# Antibody edits against a helical repeat surface

The antibody Fv covered a largely helical surface of its target, the pentacotripeptide-repeat region of a PRORP domain-containing protein from grasses (Poaceae). The surface combined hydrophobic and acidic side chains with an adjoining charged loop. All structures and binding outcomes were computed, and none was measured.

Target: MDIVLRRMTELSCMPNVYSYNILLKGLCDENRSQEALELLHIMDDDRGGCPPNVVSYNTVIDGFFKEGDLDKAYSTYREMLDRRILPDVVTYTSIIAALCKTQAMDKAVERQVDQEKQAVQ

Starting design: VH: QVQLQQSGAELVKPGASVKLSCTPSGFTFRFKIIQWVKQRPEQGLEWIGRIVLGLGITKYDPKFQGKATITADTSSNTAYLQLSSLTSEDTAVYYCASQESPSGPRFGLAYWGQGTTVTVSS VL: DIEMTQSPSSLGVSVGEKVTMSCKSSQNLYSSKNQKNLLAWYQQKPGQSPKLLIYWASTRHSGVPDRFTGTGSGTDFTLTISSVKAEDLAVYYCQQDLQLPLTFGAGTKLELK

Predicted starting complex, target first:
Amino acid sequence: MDIVLRRMTELSCMPNVYSYNILLKGLCDENRSQEALELLHIMDDDRGGCPPNVVSYNTVIDGFFKEGDLDKAYSTYREMLDRRILPDVVTYTSIIAALCKTQAMDKAVERQVDQEKQAVQ
Amino acid sequence: QVQLQQSGAELVKPGASVKLSCTPSGFTFRFKIIQWVKQRPEQGLEWIGRIVLGLGITKYDPKFQGKATITADTSSNTAYLQLSSLTSEDTAVYYCASQESPSGPRFGLAYWGQGTTVTVSS
Amino acid sequence: DIEMTQSPSSLGVSVGEKVTMSCKSSQNLYSSKNQKNLLAWYQQKPGQSPKLLIYWASTRHSGVPDRFTGTGSGTDFTLTISSVKAEDLAVYYCQQDLQLPLTFGAGTKLELK
Repeated sequence: MDIVLRRMTELSCMPNVYSYNILLKGLCDENRSQEALELLHIMDDDRGGCPPNVVSYNTVIDGFFKEGDLDKAYSTYREMLDRRILPDVVTYTSIIAALCKTQAMDKAVERQVDQEKQAVQ
Repeated sequence: QVQLQQSGAELVKPGASVKLSCTPSGFTFRFKIIQWVKQRPEQGLEWIGRIVLGLGITKYDPKFQGKATITADTSSNTAYLQLSSLTSEDTAVYYCASQESPSGPRFGLAYWGQGTTVTVSS
Repeated sequence: DIEMTQSPSSLGVSVGEKVTMSCKSSQNLYSSKNQKNLLAWYQQKPGQSPKLLIYWASTRHSGVPDRFTGTGSGTDFTLTISSVKAEDLAVYYCQQDLQLPLTFGAGTKLELK
């Protein structure tokens, strides 16, 4: 990751949104979604340079959901809306997948408790 | 605490070059944006440009293209401002400055170095 | 480039007075993306670095006393000190944060009469 960034700078290549999104994905895949959020904020602060798009936000939101940081996932979603970037099907799929994972975990805990009660009886 | 430590004063001759440094400490996040600001004696503040530490991405005021070069050293976490072909108009205090952390305001320059005085004289 | 014009260039005051200084920009500083006026105010005391007082035209930075109030929108902005203290004697700069290059006003010097 860092080597690619250094080489782009050495070649005087200006990152575009696609390049940034690859970096965001790479950070999130390494469970470094907080650093990806920092990079997202740098993109947002680039005053006409490379503003984040829906893919940028979806990547970071999904990263936080996969890391179990629901607070940051939803706060990033709120930032997306505040920037008037419209959620798409990928956005809602990430939220639904996270909610289903939570419900599945709750049901697994319920089944474990029920099995333990049956064994006692 | 967040601090931006700048290098010491420079007394240089016209036509020479100088390289100033700015080393942040106490930040809790990786990608810092370091801005460089010039202040001539008895005059206002001029933005020179900025660099994103860790990424090396720069932006400049066009007025400083060819005069100023902003670089960074990832291993020392230090930003540099190089000024070339110095003239008396380059005599100024040079500040590095940075934004608040991600939990603070992303606009406004919340942190400032102590400044480095560059004096260009014959 | 966005031109920033401050007035007055200097202002004589007594401790306890209310003071007001003006900053005008050559372009509207409202950002629809950020839903804020992207104007900052800084205080610079002799021999010191500037210190951020106000961002988004009216939001006080952490630790800034209540006597400092930023108001205004669009192209016209005002910094008010409700009751000046001796420690407030400084030069005050406004700065637009809407577009690069970032640009500053020439400053308003606050000094004892």

The prefixes H: and L: mark the binder's heavy and light chains, each numbered sequentially; target residues carry no prefix. Each variant was made from, and compared with, the best design so far, called the working design.

## 1. Edits in CDR-H2 and CDR-L3

The first variant combined H:Leu55Met, L:Gln99Trp and L:Leu100Asp. H:Leu55 had rested on Leu5 and made a backbone hydrogen bond with Thr9, while L:Leu100 lay against Arg47, which L:Gln99 only grazed. The edits left predicted affinity about the same and were not kept.

H:Met55 reached Met8, Leu23 and Leu39, L:Trp99 brushed Asp46, and L:Asp100 stayed against Arg47. Gains and losses may have offset each other.

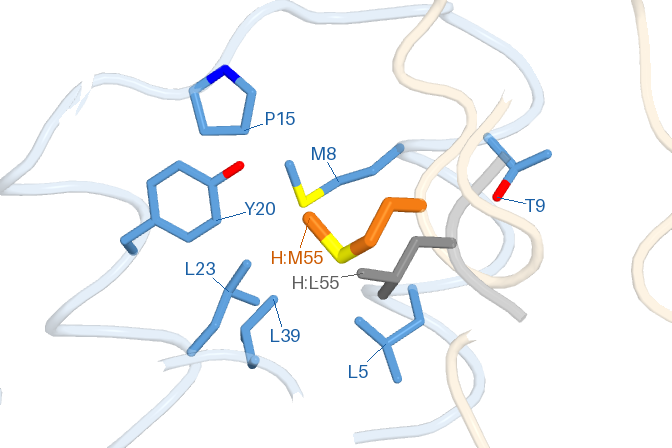
H:Leu55Met near Met8, Leu23 and Leu39, with the old side chain gray, the new one orange and target residues blue. The close-ups each come from a single predicted structure, whose polar contacts are dashed; the text counts only contacts that most of the models share.

## 2. An edit in CDR-H2

H:Leu55Ile alone replaced the same leucine beside Leu5 and Thr9. Predicted affinity stayed near baseline, and the working design was unchanged.

Isoleucine kept the backbone bond with Thr9 and traded Leu5 for Leu39, apparently an even exchange of hydrophobic contacts.

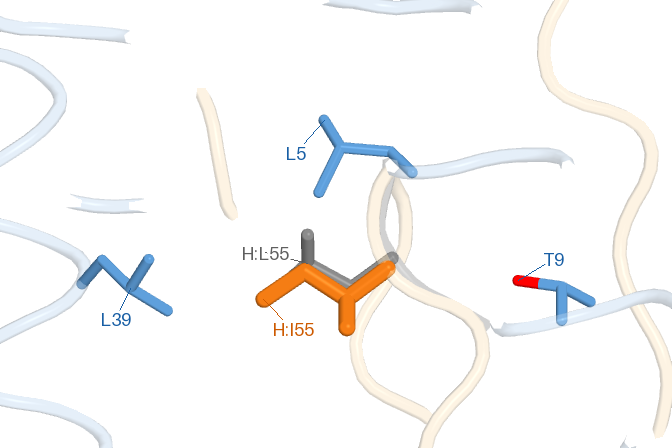
H:Leu55Ile with Leu5, Thr9 and Leu39.

## 3. An edit in CDR-H2

H:Ile57Gln put a polar amide where isoleucine had touched Pro15 and Tyr20. The prediction was a gain in binding, and the edit entered the working design.

Glutamine lay against Met14, while H:Leu55 picked up Tyr20 and H:Phe31 added Leu5 and Glu35. The benefit may have come from better seating of these other hydrophobic side chains.

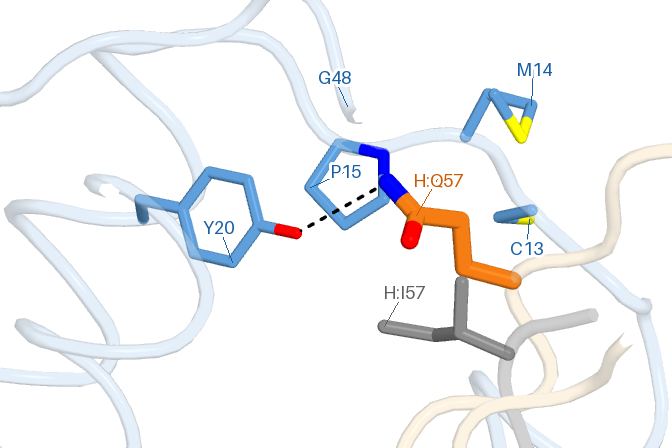
H:Ile57Gln with Met14, Pro15 and Tyr20.

## 4. Edits in CDR-H2, CDR-H3 and CDR-L3

This variant carried H:Leu55Asn, H:Ser103Leu and L:Leu100Tyr. H:Leu55 had contacted Thr9, Tyr20 and Leu39, H:Ser103 had hydrogen-bonded to His41, and L:Leu100 had leaned on Arg47. Introducing the edits sharply lowered predicted binding, and they were dropped.

The binder could not be placed reliably. Asparagine may have suited the hydrophobic patch poorly, but its effect was not isolated.

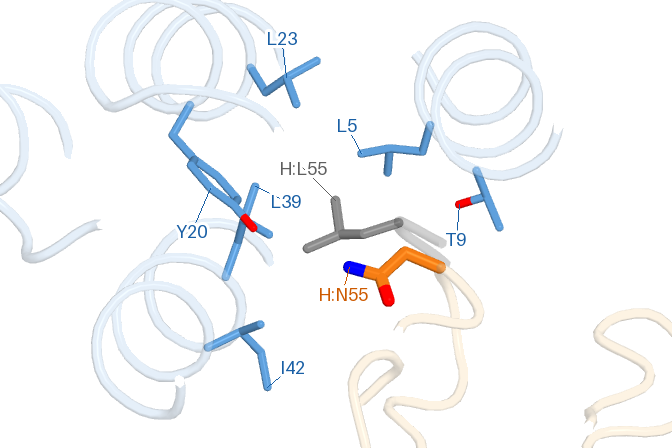
H:Leu55Asn with Thr9, Tyr20 and Leu39.

## 5. Edits in CDR-H2 and CDR-L3

H:Val52Ala shortened a side chain that skimmed Ile42, and L:Leu100Glu replaced the leucine on Arg47. Had the working design adopted them, the expected result would have been a large loss of binding.

H:Ala52 had no stable contact, and L:Glu100 formed a salt bridge with Arg47. Elsewhere, packing against Glu35, Ile42 and Gly48 was lost, which the new charge pair apparently could not offset.

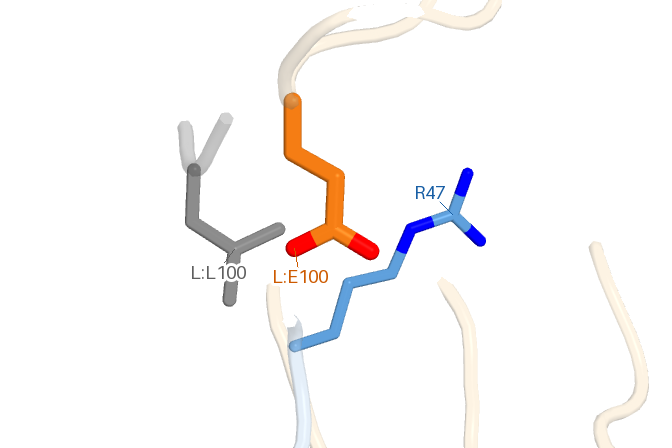
L:Leu100Glu with Arg47.

## 6. Edits in CDR-H1 and CDR-H2

H:Phe31Asp came with H:Gly54Asn and H:Thr58Met. H:Phe31 had nestled among Leu5, Leu27, Glu35, Leu39 and Ile42, H:Gly54 had a backbone hydrogen bond with Thr9, and H:Thr58 had grazed Met14. With these edits, the binder was predicted to hold the target far less firmly, and none was kept.

No dependable pose emerged. Replacing an aromatic ring with a carboxylate among leucines and glutamates was a plausible cause, though the other edits may have contributed.

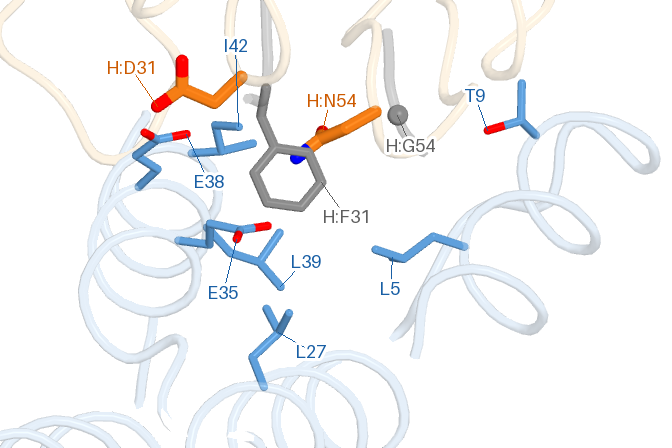
H:Phe31Asp and H:Gly54Asn, laid onto the earlier design's pose, with Thr9, Leu27, Leu39 and Ile42.

## 7. An edit in CDR-H2

H:Gly56Leu added a side chain where glycine had only brushed Thr9 and Ser12. The edit weakened predicted affinity and was set aside.

Leucine settled against Thr9, but H:Lys59 lost Gly48 and H:Pro102 lost Ile42, suggesting that the local contact disturbed the fit elsewhere.

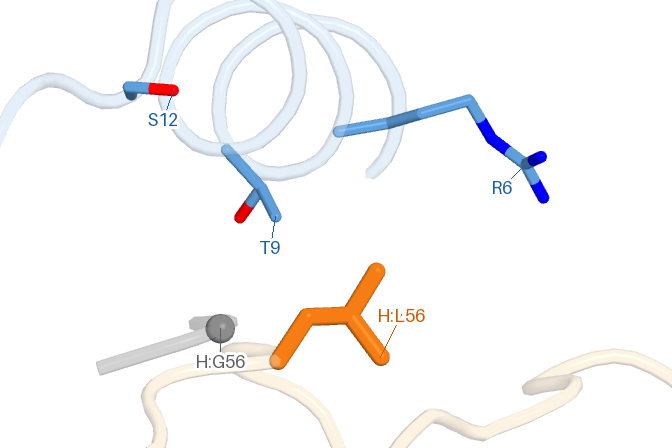
H:Gly56Leu with Arg6, Thr9 and Ser12.

## 8. An edit in CDR-H1

H:Arg30Met removed an arginine that had formed salt bridges with Asp2 and Glu35 while lying near the like-charged Arg32. Relative to the working design, computed affinity fell, so arginine stayed.

Methionine retained packing against Glu35 and a backbone hydrogen bond with Glu38, but H:Phe31 lost its equivalent contacts. Depriving the target's acids of a polar partner probably contributed.

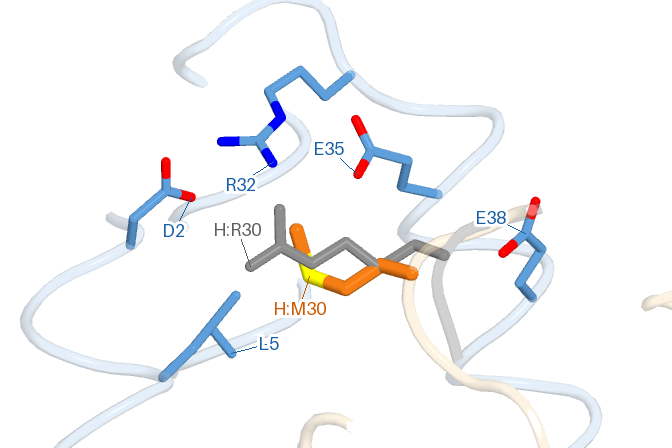
H:Arg30Met with Asp2, Arg32, Glu35 and Glu38.

## 9. An edit in CDR-H1

H:Phe31Met alone replaced the ring that touched Leu5, Leu27, Glu35, Leu39 and Ile42. The prediction was a large loss of binding, and the edit was discarded.

Of those partners, methionine kept only Leu39 and Ile42, although the backbone bond with Glu38 survived. Hydrophobicity alone seemed insufficient without the ring's breadth and rigidity.

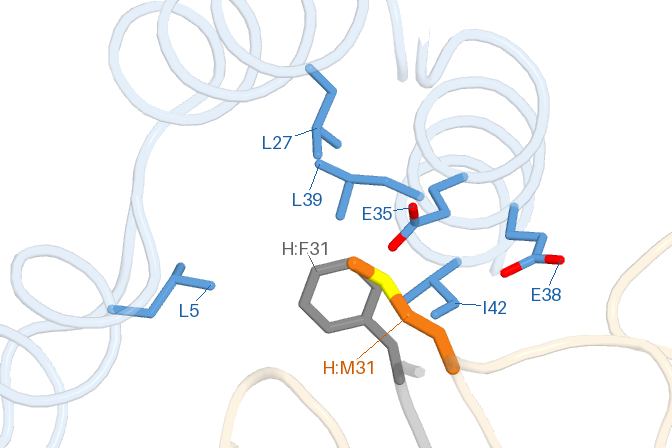
H:Phe31Met with Leu5, Leu27, Leu39 and Ile42.

## 10. Edits in CDR-H1 and CDR-H3

H:Lys32Tyr altered a residue with no persistent target contact, and H:Pro102Val replaced a proline resting on Glu38 and Ile42. Introducing the pair lowered predicted binding, and neither was retained.

H:Tyr32 also found no steady partner, H:Val102 held only Glu38, and H:Phe31 lost Leu27 and Glu35. Either edit could have loosened the packing along this helix.

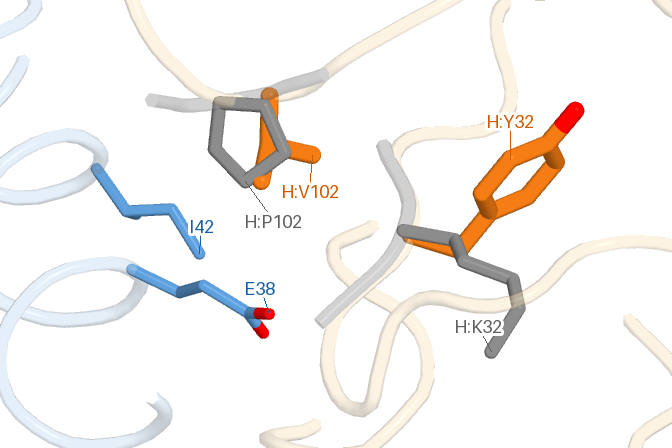
H:Pro102Val and H:Lys32Tyr with Glu38 and Ile42.

## 11. An edit in CDR-H3

H:Pro102Lys swapped the same proline on Glu38 and Ile42 for a flexible, positive residue. Adopting it would have meant a predicted loss of binding, so proline remained.

Lysine formed no salt bridge with Glu38 and merely grazed His41. H:Ile33 gained contacts, but hydrogen bonds with Glu38 and His41 disappeared, and H:Arg50 approached the like-charged Arg47. Proline's compact ring may have helped position the loop.

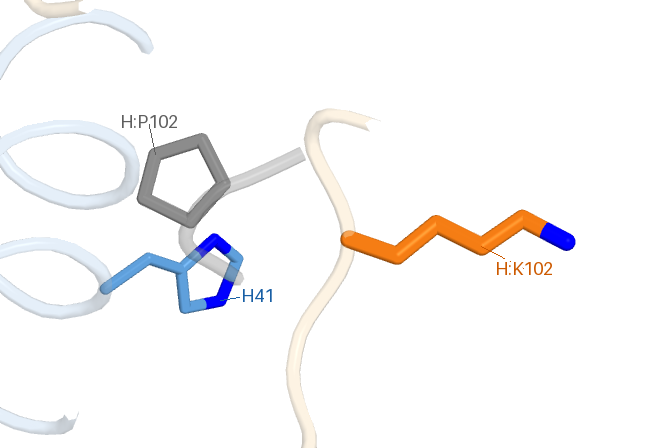
H:Pro102Lys with His41, the old binder laid onto the new pose.

## 12. Edits in all three heavy-chain CDRs

This variant combined H:Arg30Thr, H:Leu55Ile and H:Gly104Glu. H:Arg30 had paired with Asp2 and Glu35, H:Leu55 had contacted Thr9, Tyr20 and Leu39, and H:Gly104 had no regular partner. With these edits, the modelled binder held the target more firmly, and all three were carried forward.

H:Thr30 hydrogen-bonded to Glu35, H:Ile55 kept Tyr20 and Leu39 but lost the Thr9 bonds, and H:Glu104 made no lasting contact. Threonine may have helped by keeping the polar link that methionine lacked while removing repulsion from Arg32, but no single edit could be credited.

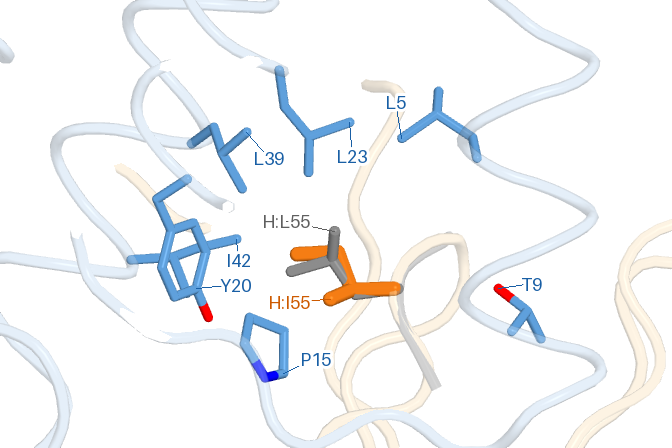
H:Leu55Ile with Thr9, Tyr20 and Leu39.

## 13. Edits in CDR-H2 and CDR-H3

H:Gly56His replaced the glycine skimming Thr9, and H:Pro105Leu replaced a proline against Asp45. The pair improved predicted affinity and joined the working design.

H:His56, unlike the earlier leucine, still scarcely met Thr9. H:Leu105 reached Ile42 as well as Asp45, while H:Pro102 released Ile42 and H:Ser103 lost its hydrogen bond with His41. Leucine's hydrophobic cover of Ile42 was a plausible, though unisolated, benefit.

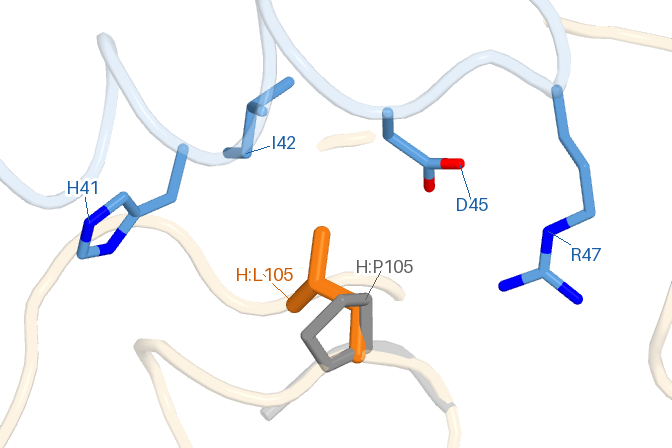
H:Pro105Leu with His41, Ile42 and Asp45.

## 14. Edits in CDR-H1 and CDR-H3

H:Phe31His changed the ring lying against Leu27, Glu35, Glu38, Leu39 and Ile42, and H:Ser103Gln lengthened a side chain on His41. The computed outcome was a large loss of binding, and both were dropped.

H:Gln103 stayed on His41. H:His31 added a hydrogen bond with Glu38 but lost Leu27, Leu39 and Ile42, suggesting that a smaller, polar ring could not replace phenylalanine.

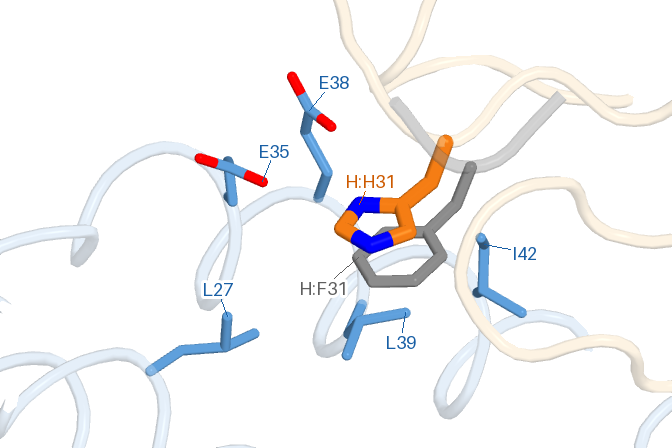
H:Phe31His with Leu27, Glu38, Leu39 and Ile42.

## 15. Edits in CDR-H1 and CDR-H2

H:Thr30Ala, H:Gln57Ile and H:Thr58Arg were made together. H:Thr30 had hydrogen-bonded to Glu35 and H:Gln57, by this stage, to Tyr20; H:Thr58 had no consistent contact. Introducing the edits lowered expected binding, and they were not adopted.

H:Ala30 still touched Glu35, H:Ile57 returned to Pro15 and Tyr20, and H:Arg58 brushed Thr9. Both side-chain hydrogen bonds vanished, and H:Ile55 lost Tyr20 and Leu39, which together probably explained the decline.

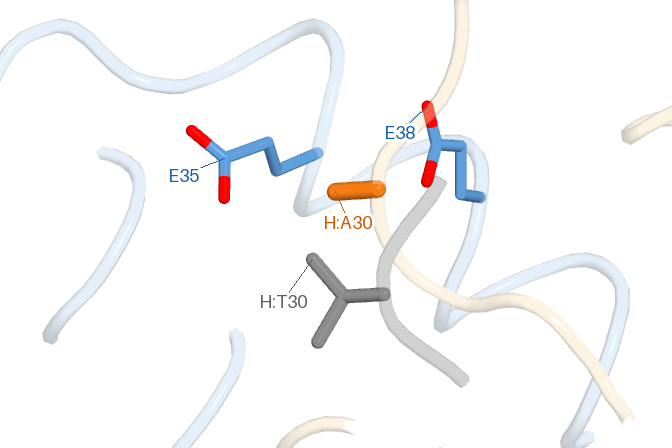
H:Thr30Ala with Glu35 and Glu38.

## The resulting design and the target's preferences

Variant 13 was the best overall, with a confidently modelled interface and far better predicted binding than the start. It carried H:Arg30Thr, H:Leu55Ile, H:Gly56His, H:Ile57Gln, H:Gly104Glu and H:Pro105Leu.

Final design: VH: QVQLQQSGAELVKPGASVKLSCTPSGFTFTFKIIQWVKQRPEQGLEWIGRIVLGIHQTKYDPKFQGKATITADTSSNTAYLQLSSLTSEDTAVYYCASQESPSELRFGLAYWGQGTTVTVSS VL: DIEMTQSPSSLGVSVGEKVTMSCKSSQNLYSSKNQKNLLAWYQQKPGQSPKLLIYWASTRHSGVPDRFTGTGSGTDFTLTISSVKAEDLAVYYCQQDLQLPLTFGAGTKLELK

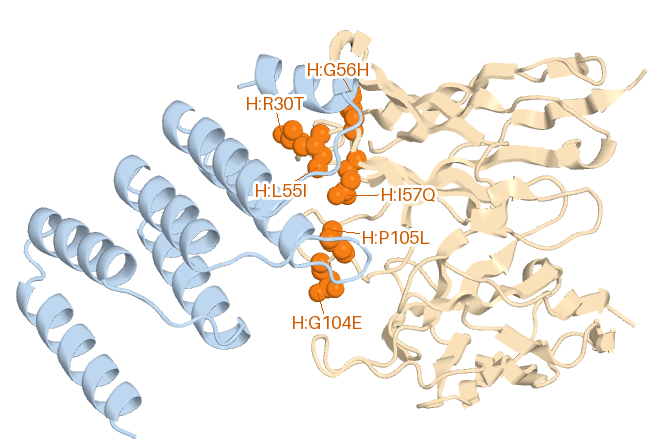
The final complex, with the target pale blue, the binder pale orange and side chains that differ from the start as orange spheres.

The predictions favored a hydrophobic center, with H:Phe31 against Leu27, Leu39 and Ile42 and a nonpolar side chain at H:55 beside Tyr20 and Leu39. Around it, they favored a polar partner for Glu35 at H:30, glutamine at H:57 and proline at H:102. Leucine at H:105 was favored together with histidine at H:56.

At the charged edge, the best model paired H:Arg106 with Asp45 and Asp46, L:Lys33 with Asp44, and L:Asp97 with Arg47, although these binder positions were never varied. The predictions argued most strongly against replacing H:Phe31. They also disfavored a nonpolar residue at H:30, leucine at H:56, and variants that gained a salt bridge or hydrogen bond while giving up packing around Ile42.